# An antibody Fv against a BlaI/MecI/CopY family regulator

The binder covered a largely helical surface, with an adjoining proline-rich loop, on a BlaI/MecI/CopY family transcriptional regulator from Duncaniella muris. All structures and outcomes here came from computation, not experiment.

Target sequence: MMEQLTKREEEVMNKFWEKGEATVKEIIATYPEPRPSRTAISTFVKFLVDKGFLGHKPAGNNGFIYYPLIQ

Starting Fv: VH: QVQLQQSGAELAKPGASVNLSCKASGYDFTLHDLHWVKQRPGQGLEWIGYILLEYGFGSYNQQFKDKATLTADKSSSTAYMQLSRLTYEDSSVYYCARLDNYDDSSLYGFDVWGTGTTVTVSS VL: DVLMTQIPLSLPVSLGDQASISCRSSQNVPEWEGDTLFEWYLQKPGQSPKLLIYKASNRASGVPDRFSGSGSGTDFTLKISRVEAEDLGVYYCFQDNLLTFTFGSGTKLEIK

This is the structural model for those sequences.
Amino acid sequence: MMEQLTKREEEVMNKFWEKGEATVKEIIATYPEPRPSRTAISTFVKFLVDKGFLGHKPAGNNGFIYYPLIQ
Amino acid sequence: QVQLQQSGAELAKPGASVNLSCKASGYDFTLHDLHWVKQRPGQGLEWIGYILLEYGFGSYNQQFKDKATLTADKSSSTAYMQLSRLTYEDSSVYYCARLDNYDDSSLYGFDVWGTGTTVTVSS
Amino acid sequence: DVLMTQIPLSLPVSLGDQASISCRSSQNVPEWEGDTLFEWYLQKPGQSPKLLIYKASNRASGVPDRFSGSGSGTDFTLKISRVEAEDLGVYYCFQDNLLTFTFGSGTKLEIK
Repeated sequence: MMEQLTKREEEVMNKFWEKGEATVKEIIATYPEPRPSRTAISTFVKFLVDKGFLGHKPAGNNGFIYYPLIQ
Repeated sequence: QVQLQQSGAELAKPGASVNLSCKASGYDFTLHDLHWVKQRPGQGLEWIGYILLEYGFGSYNQQFKDKATLTADKSSSTAYMQLSRLTYEDSSVYYCARLDNYDDSSLYGFDVWGTGTTVTVSS
Repeated sequence: DVLMTQIPLSLPVSLGDQASISCRSSQNVPEWEGDTLFEWYLQKPGQSPKLLIYKASNRASGVPDRFSGSGSGTDFTLKISRVEAEDLGVYYCFQDNLLTFTFGSGTKLEIK
């Protein structure tokens, strides 16, 4: 059975579908003020990675660049 | 003026559950992440988890994922931690603490701590 | 999992001494916008922990300038230039690893 996205996971996943690839910082920047915390966005990105919606690669500063695996 | 007020001491038997509360005042409750920390008598600090208050979503240290459940009530500015299936090792002081980790904040740390709630598990 | 090891576990001093506490992380401590997500806390007897140092080297409000933090990567140091009685207690290092958060093992600063 395919895992379903929660409302918040879908919201974040839509940001990645629009941007292509992005860091957590770049995703936070797409939100209007007040912006979500870095912990909040990182949490939902981790869930999207765990569910197979996002892949990741090193960003060169101890962070990651994330990209959609599912269209 | 920013305060985290924690509920009073709990005495419970092994196998029971307790619900601890942490009431925030003096700031916008949903604009800071709230964390919980355990300290056994004479021991160090252990991070339990956080709740994303905007979303009502809890995330946990793996060691606590089957022990603690984090919730919140935005209307009362109160966060809760339920501890389940208590054992003697759960006897501790439990703190709530506010972490400022927002992108444009000048503070990056647990800048406000509750006073702690002592839980004693005794038969 | 990240491990944060503090040395020493107990640091007996005389008042007026310099004190130095080390914290080593098993993994590089992350940076956010160039800032190291690393902190020091002091817990005095019978009190909640209090923030001393954030971003590895910045003193929190009200912290005397005899406290200084330094380090990067995996190795961090807290120094107290002249220990006063109010400095006694347990010092904890702390790492924000974005999704997980870890306290160090603790160092008890106490009178000889």

H: and L: mark the binder's heavy and light chains, each numbered sequentially; unprefixed residues belong to the target. Each trial was compared with the template, the best design up to that point.

## 1. L:Phe101→Leu

L:Phe101→Leu was predicted to bind worse. The original CDR-L3 ring only grazed Thr39, and the variant could not be placed reliably. So faint a contact hardly explains the loss; the ring may have supported the binder's own structure.

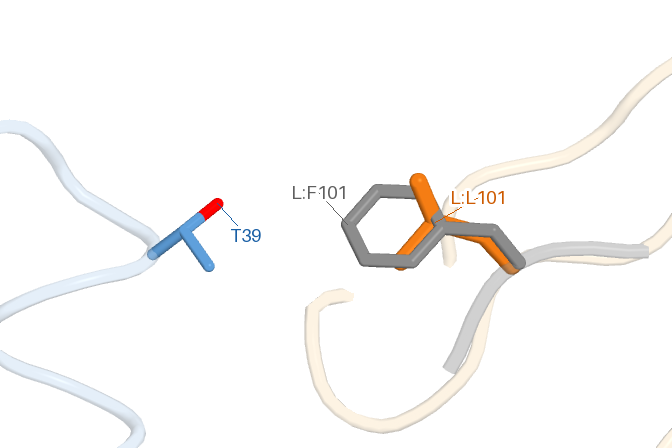
L:Phe101→Leu overlaid on the template's pose near Thr39, with the old side chain gray, the new one orange and target residues blue. These views use one predicted model apiece and draw its polar contacts as dashes; the discussion ignores those that don't recur across predictions.

## 2. H:Asp33→Asn and L:Leu98→Tyr

Together, H:Asp33→Asn and L:Leu98→Tyr were predicted to be tolerated. The CDR-H1 amide kept the hydrogen bond to Ser37, which apparently needed no charge. In CDR-L3, tyrosine lay against Phe64, whereas leucine had touched Arg38. Elsewhere, L:Glu31 reached Asn62 and H:Phe57 left Thr43.

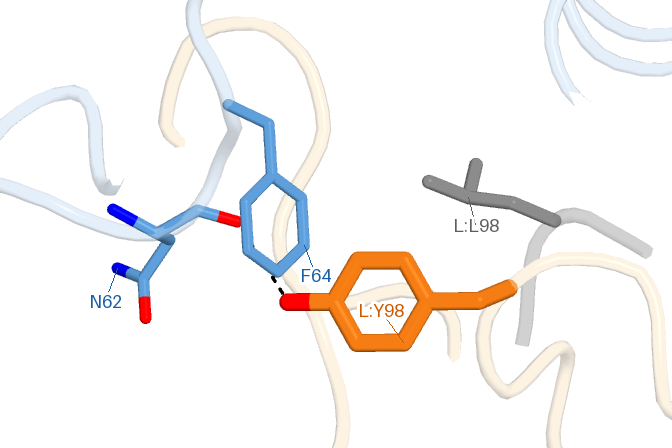
L:Leu98→Tyr with Asn62 and Phe64, the old binder overlaid on the new pose.

## 3. L:Glu33→Gln

Predicted binding was essentially unchanged by L:Glu33→Gln. Both side chains rested against Lys25, suggesting that this CDR-L1 contact did not depend on a negative charge.

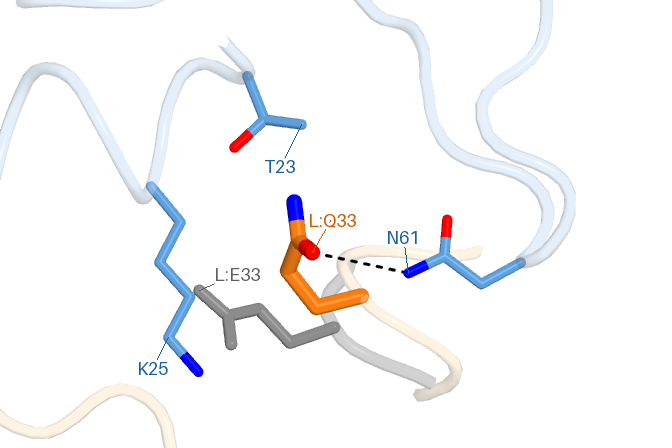
L:Glu33→Gln with Thr23, Lys25 and Asn61, the old binder overlaid on the new pose.

## 4. L:Phe101→Ser

L:Phe101→Ser was expected to hurt. The ring that brushed Thr39 was gone, and no dependable pose emerged. Since neither greasy leucine nor small, polar serine could stand in, aromatic bulk probably mattered here.

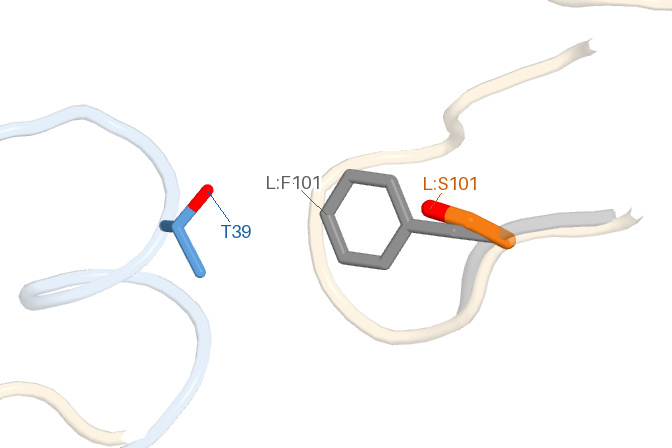
L:Phe101→Ser near Thr39, overlaid on the template's pose.

## 5. H:Asp33→Glu

H:Asp33→Glu was predicted to be damaging. Aspartate had hydrogen-bonded to Ser37; with glutamate, the binder's placement became uncertain. The charge was the same, so the extra methylene may have been too much for a site that had accepted asparagine.

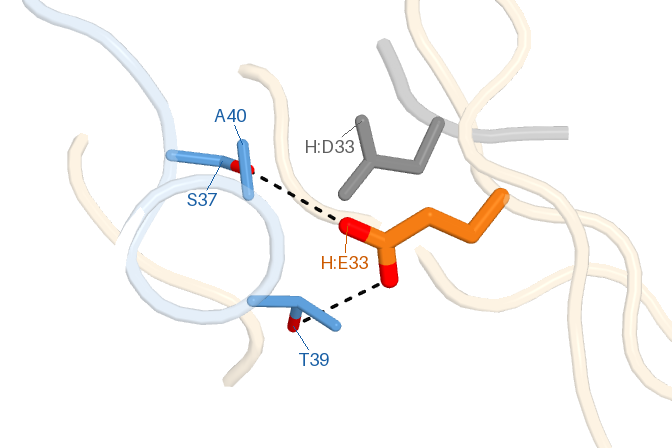
H:Asp33→Glu with Ser37, Thr39 and Ala40.

## 6. H:Leu52→Phe and H:Tyr55→His

The variant carrying H:Leu52→Phe and H:Tyr55→His was predicted to bind worse. In the template's CDR-H2, leucine nestled against Thr39, Ala40, Thr43 and Phe44, while tyrosine covered Arg8, Ala40 and Phe44. The variant had no trustworthy pose. Phenylalanine may have crowded the helix, or histidine covered it less well; the effects could not be separated.

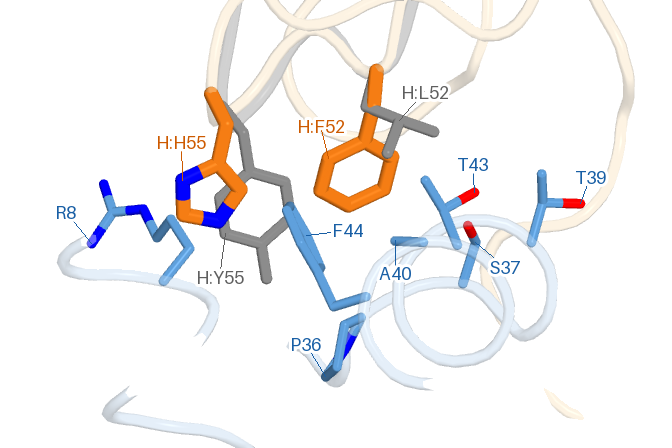
H:Leu52→Phe and H:Tyr55→His overlaid on the template's pose, near Arg8, Thr39, Ala40, Thr43 and Phe44.

## 7. H:Leu31→Met and H:Asn101→Tyr

Combining H:Leu31→Met with H:Asn101→Tyr made little predicted difference. Methionine touched Pro34 as leucine had. In CDR-H3, tyrosine gave up asparagine's hydrogen bonds to Arg38 and Thr39 and leaned on Ser37, while L:Leu99 traded Lys46 for Thr39. New packing may have offset the lost bonds.

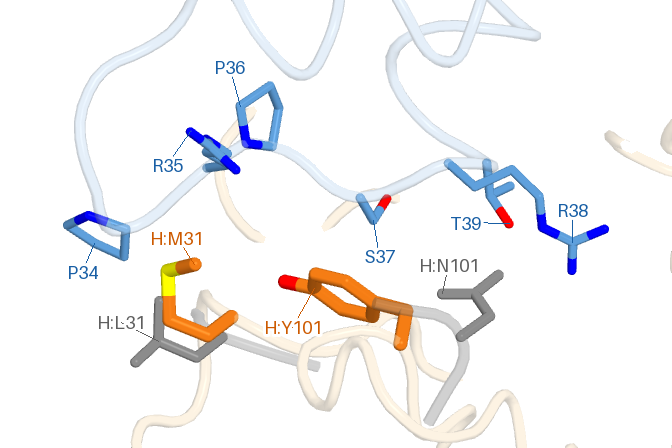
H:Leu31→Met and H:Asn101→Tyr along the stretch from Pro34 to Thr39.

## 8. H:Asp33→Ser

H:Asp33→Ser was predicted to be tolerated. Serine lost the Ser37 hydrogen bond and touched Thr39 instead, as the pose shifted and H:Leu52 came away from Thr39. The bond thus seemed dispensable, with a short side chain the likelier requirement.

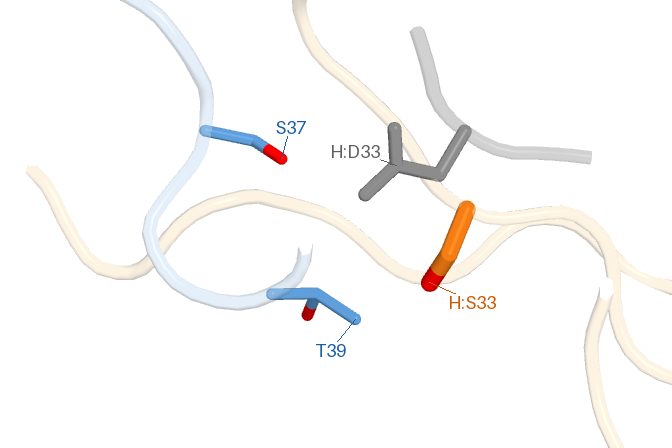
H:Asp33→Ser with Ser37 and Thr39.

## 9. H:Tyr102→Glu

H:Tyr102→Glu was expected neither to help nor to hurt. The CDR-H3 tyrosine had lain against Pro36 and Ser37, whereas glutamate made no lasting contact. That packing apparently contributed little.

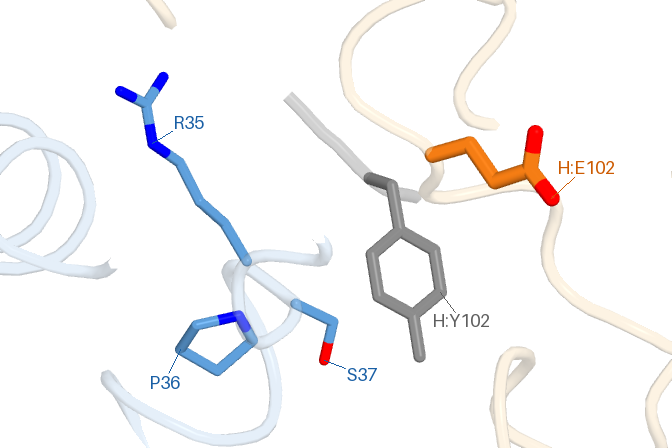
H:Tyr102→Glu with Arg35, Pro36 and Ser37.

## 10. H:Leu31→Trp

With H:Leu31→Trp, the design was predicted to bind about as well. The larger ring still met Pro34 and found no new partner, as might happen at an open edge of the interface.

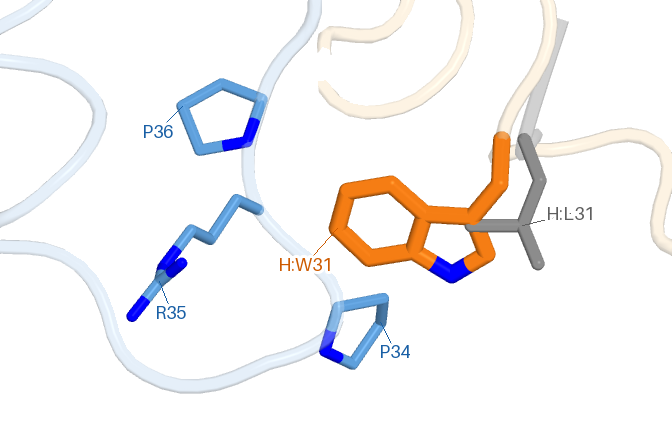
H:Leu31→Trp with Pro34, Arg35 and Pro36.

## 11. H:Tyr50→Ile

H:Tyr50→Ile was predicted to be neutral. Isoleucine kept this CDR-H2 position against Thr39 but lacked the hydroxyl to bond with Thr43. L:Phe101 also settled against Thr39, perhaps compensating.

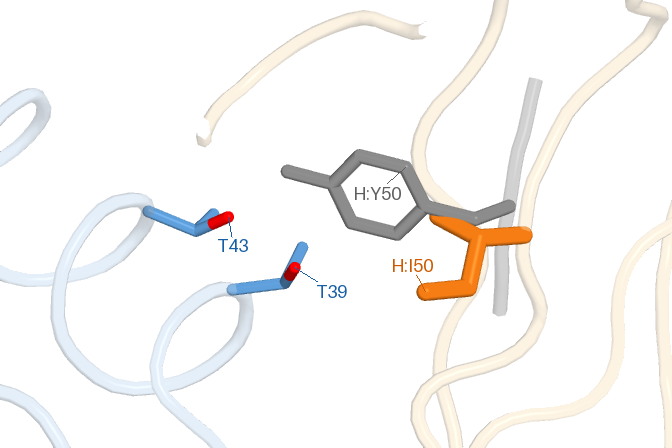
H:Tyr50→Ile with Thr39 and Thr43.

## 12. H:Asn101→Asp

H:Asn101→Asp was predicted to bind better. Aspartate kept the packing and backbone hydrogen bond with Arg38 and the bond to Thr39, and added one to the Thr39 backbone. A carboxylate suits the start of a helix, where backbone NH groups lack partners, and the positive Arg38 nearby probably favored it too. This variant became the template.

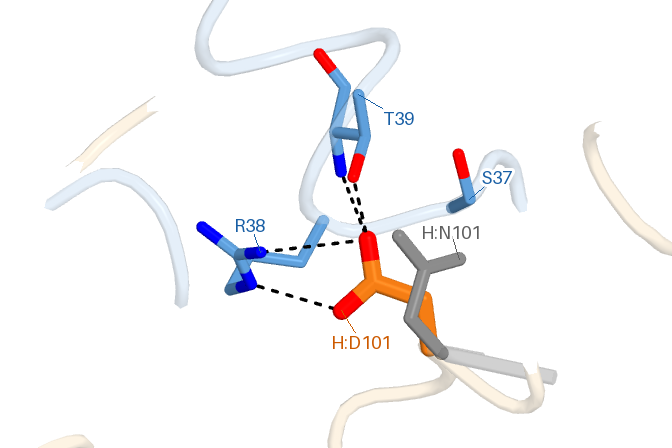
H:Asn101→Asp with Ser37, Arg38 and Thr39.

## 13. H:Asp100→Tyr and H:Tyr102→Gly

The pairing of H:Asp100→Tyr and H:Tyr102→Gly was expected to hurt. Position H:100 had no persistent target contact either way, and glycine barely reached Arg38 where tyrosine had covered Pro36 and Ser37. Between them, H:Asp101 gained a bond to the Arg38 backbone but lost its bonds to Thr39. H:Asp104 also left the like-charged Glu33. Because glutamate had been tolerated at H:102, a disturbed CDR-H3 shape was a likelier cause than the missing ring, though either change could have been responsible.

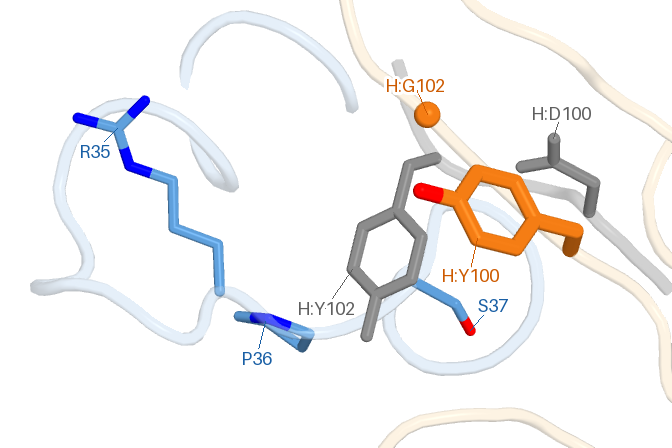
H:Asp100→Tyr and H:Tyr102→Gly with Arg35, Pro36 and Ser37.

## 14. L:Glu33→Asp

L:Glu33→Asp left predicted binding about level. In this template, glutamate both touched Lys25 and formed a salt bridge with it, and the shorter aspartate did likewise. Given the earlier glutamine result, neither length nor charge appeared critical.

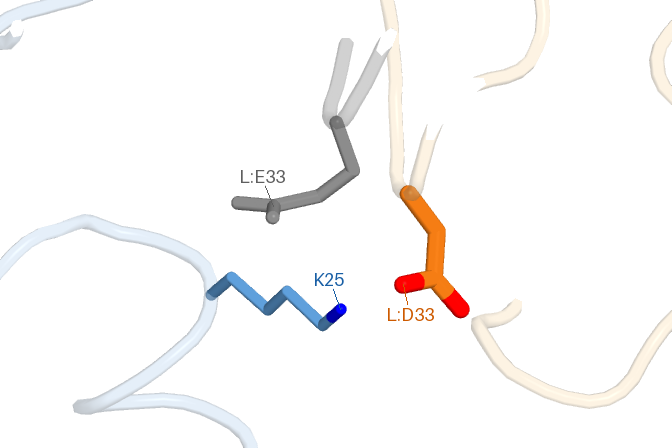
L:Glu33→Asp with Lys25.

## 15. H:Glu54→Arg and H:Asp103→Tyr

H:Glu54→Arg together with H:Asp103→Tyr was predicted to be advantageous. The CDR-H2 glutamate had made no stable contact, but arginine reached Pro36 and hydrogen-bonded to the Pro34 backbone. The CDR-H3 aspartate had only skimmed Lys25; tyrosine lay against Ile28, Glu33 and Arg35 and hydrogen-bonded to Glu33. Further bonds joined H:Tyr55 to Glu11 and H:Tyr102 to the Arg35 backbone.

Both new side chains offered reach and hydrogen-bond donors, and removing acids may have eased repulsion from the target's Glu33. Neither was tested alone, and both were carried forward.

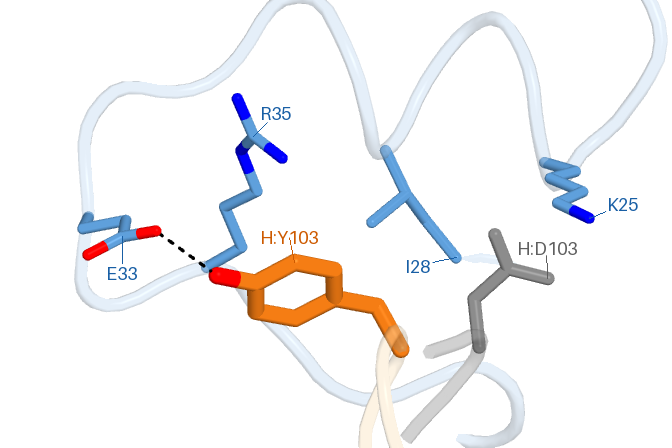
H:Asp103→Tyr with Lys25, Ile28, Glu33 and Arg35.

## The final design

The best design combined H:Glu54→Arg, H:Asn101→Asp and H:Asp103→Tyr. It was predicted to bind far better than the start, with moderate confidence in the modelled interface.

Final Fv: VH: QVQLQQSGAELAKPGASVNLSCKASGYDFTLHDLHWVKQRPGQGLEWIGYILLRYGFGSYNQQFKDKATLTADKSSSTAYMQLSRLTYEDSSVYYCARLDDYYDSSLYGFDVWGTGTTVTVSS VL: DVLMTQIPLSLPVSLGDQASISCRSSQNVPEWEGDTLFEWYLQKPGQSPKLLIYKASNRASGVPDRFSGSGSGTDFTLKISRVEAEDLGVYYCFQDNLLTFTFGSGTKLEIK

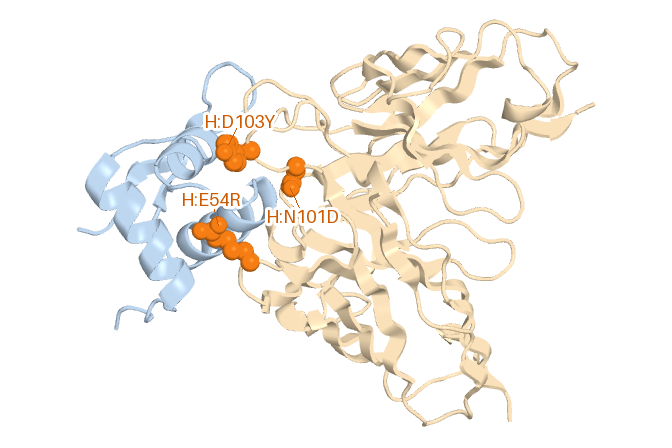
The final complex, with the target pale blue, the binder pale orange and side chains differing from the start as orange spheres.

## What the target wants

The predictions favored a short acid at H:101, which in the final model bonded to Thr39 and joined L:Asp96 in forming salt bridges with Arg38. They also favored arginine at H:54 and tyrosine at H:103, as a pair, engaging the loop from Glu33 to Pro36. Along the helix, they supported keeping H:Leu52 and H:Tyr55 over Ala40 and Phe44, flanked by the untested H:Phe57 and L:Leu99.

Position H:33 suited short polar side chains, and L:101 suited phenylalanine. There was latitude, but no predicted gain, at H:31, H:50, L:33 and L:98. The predictions argued against glutamate at H:33, smaller residues at L:101, phenylalanine at H:52 combined with histidine at H:55, and tyrosine at H:100 combined with glycine at H:102.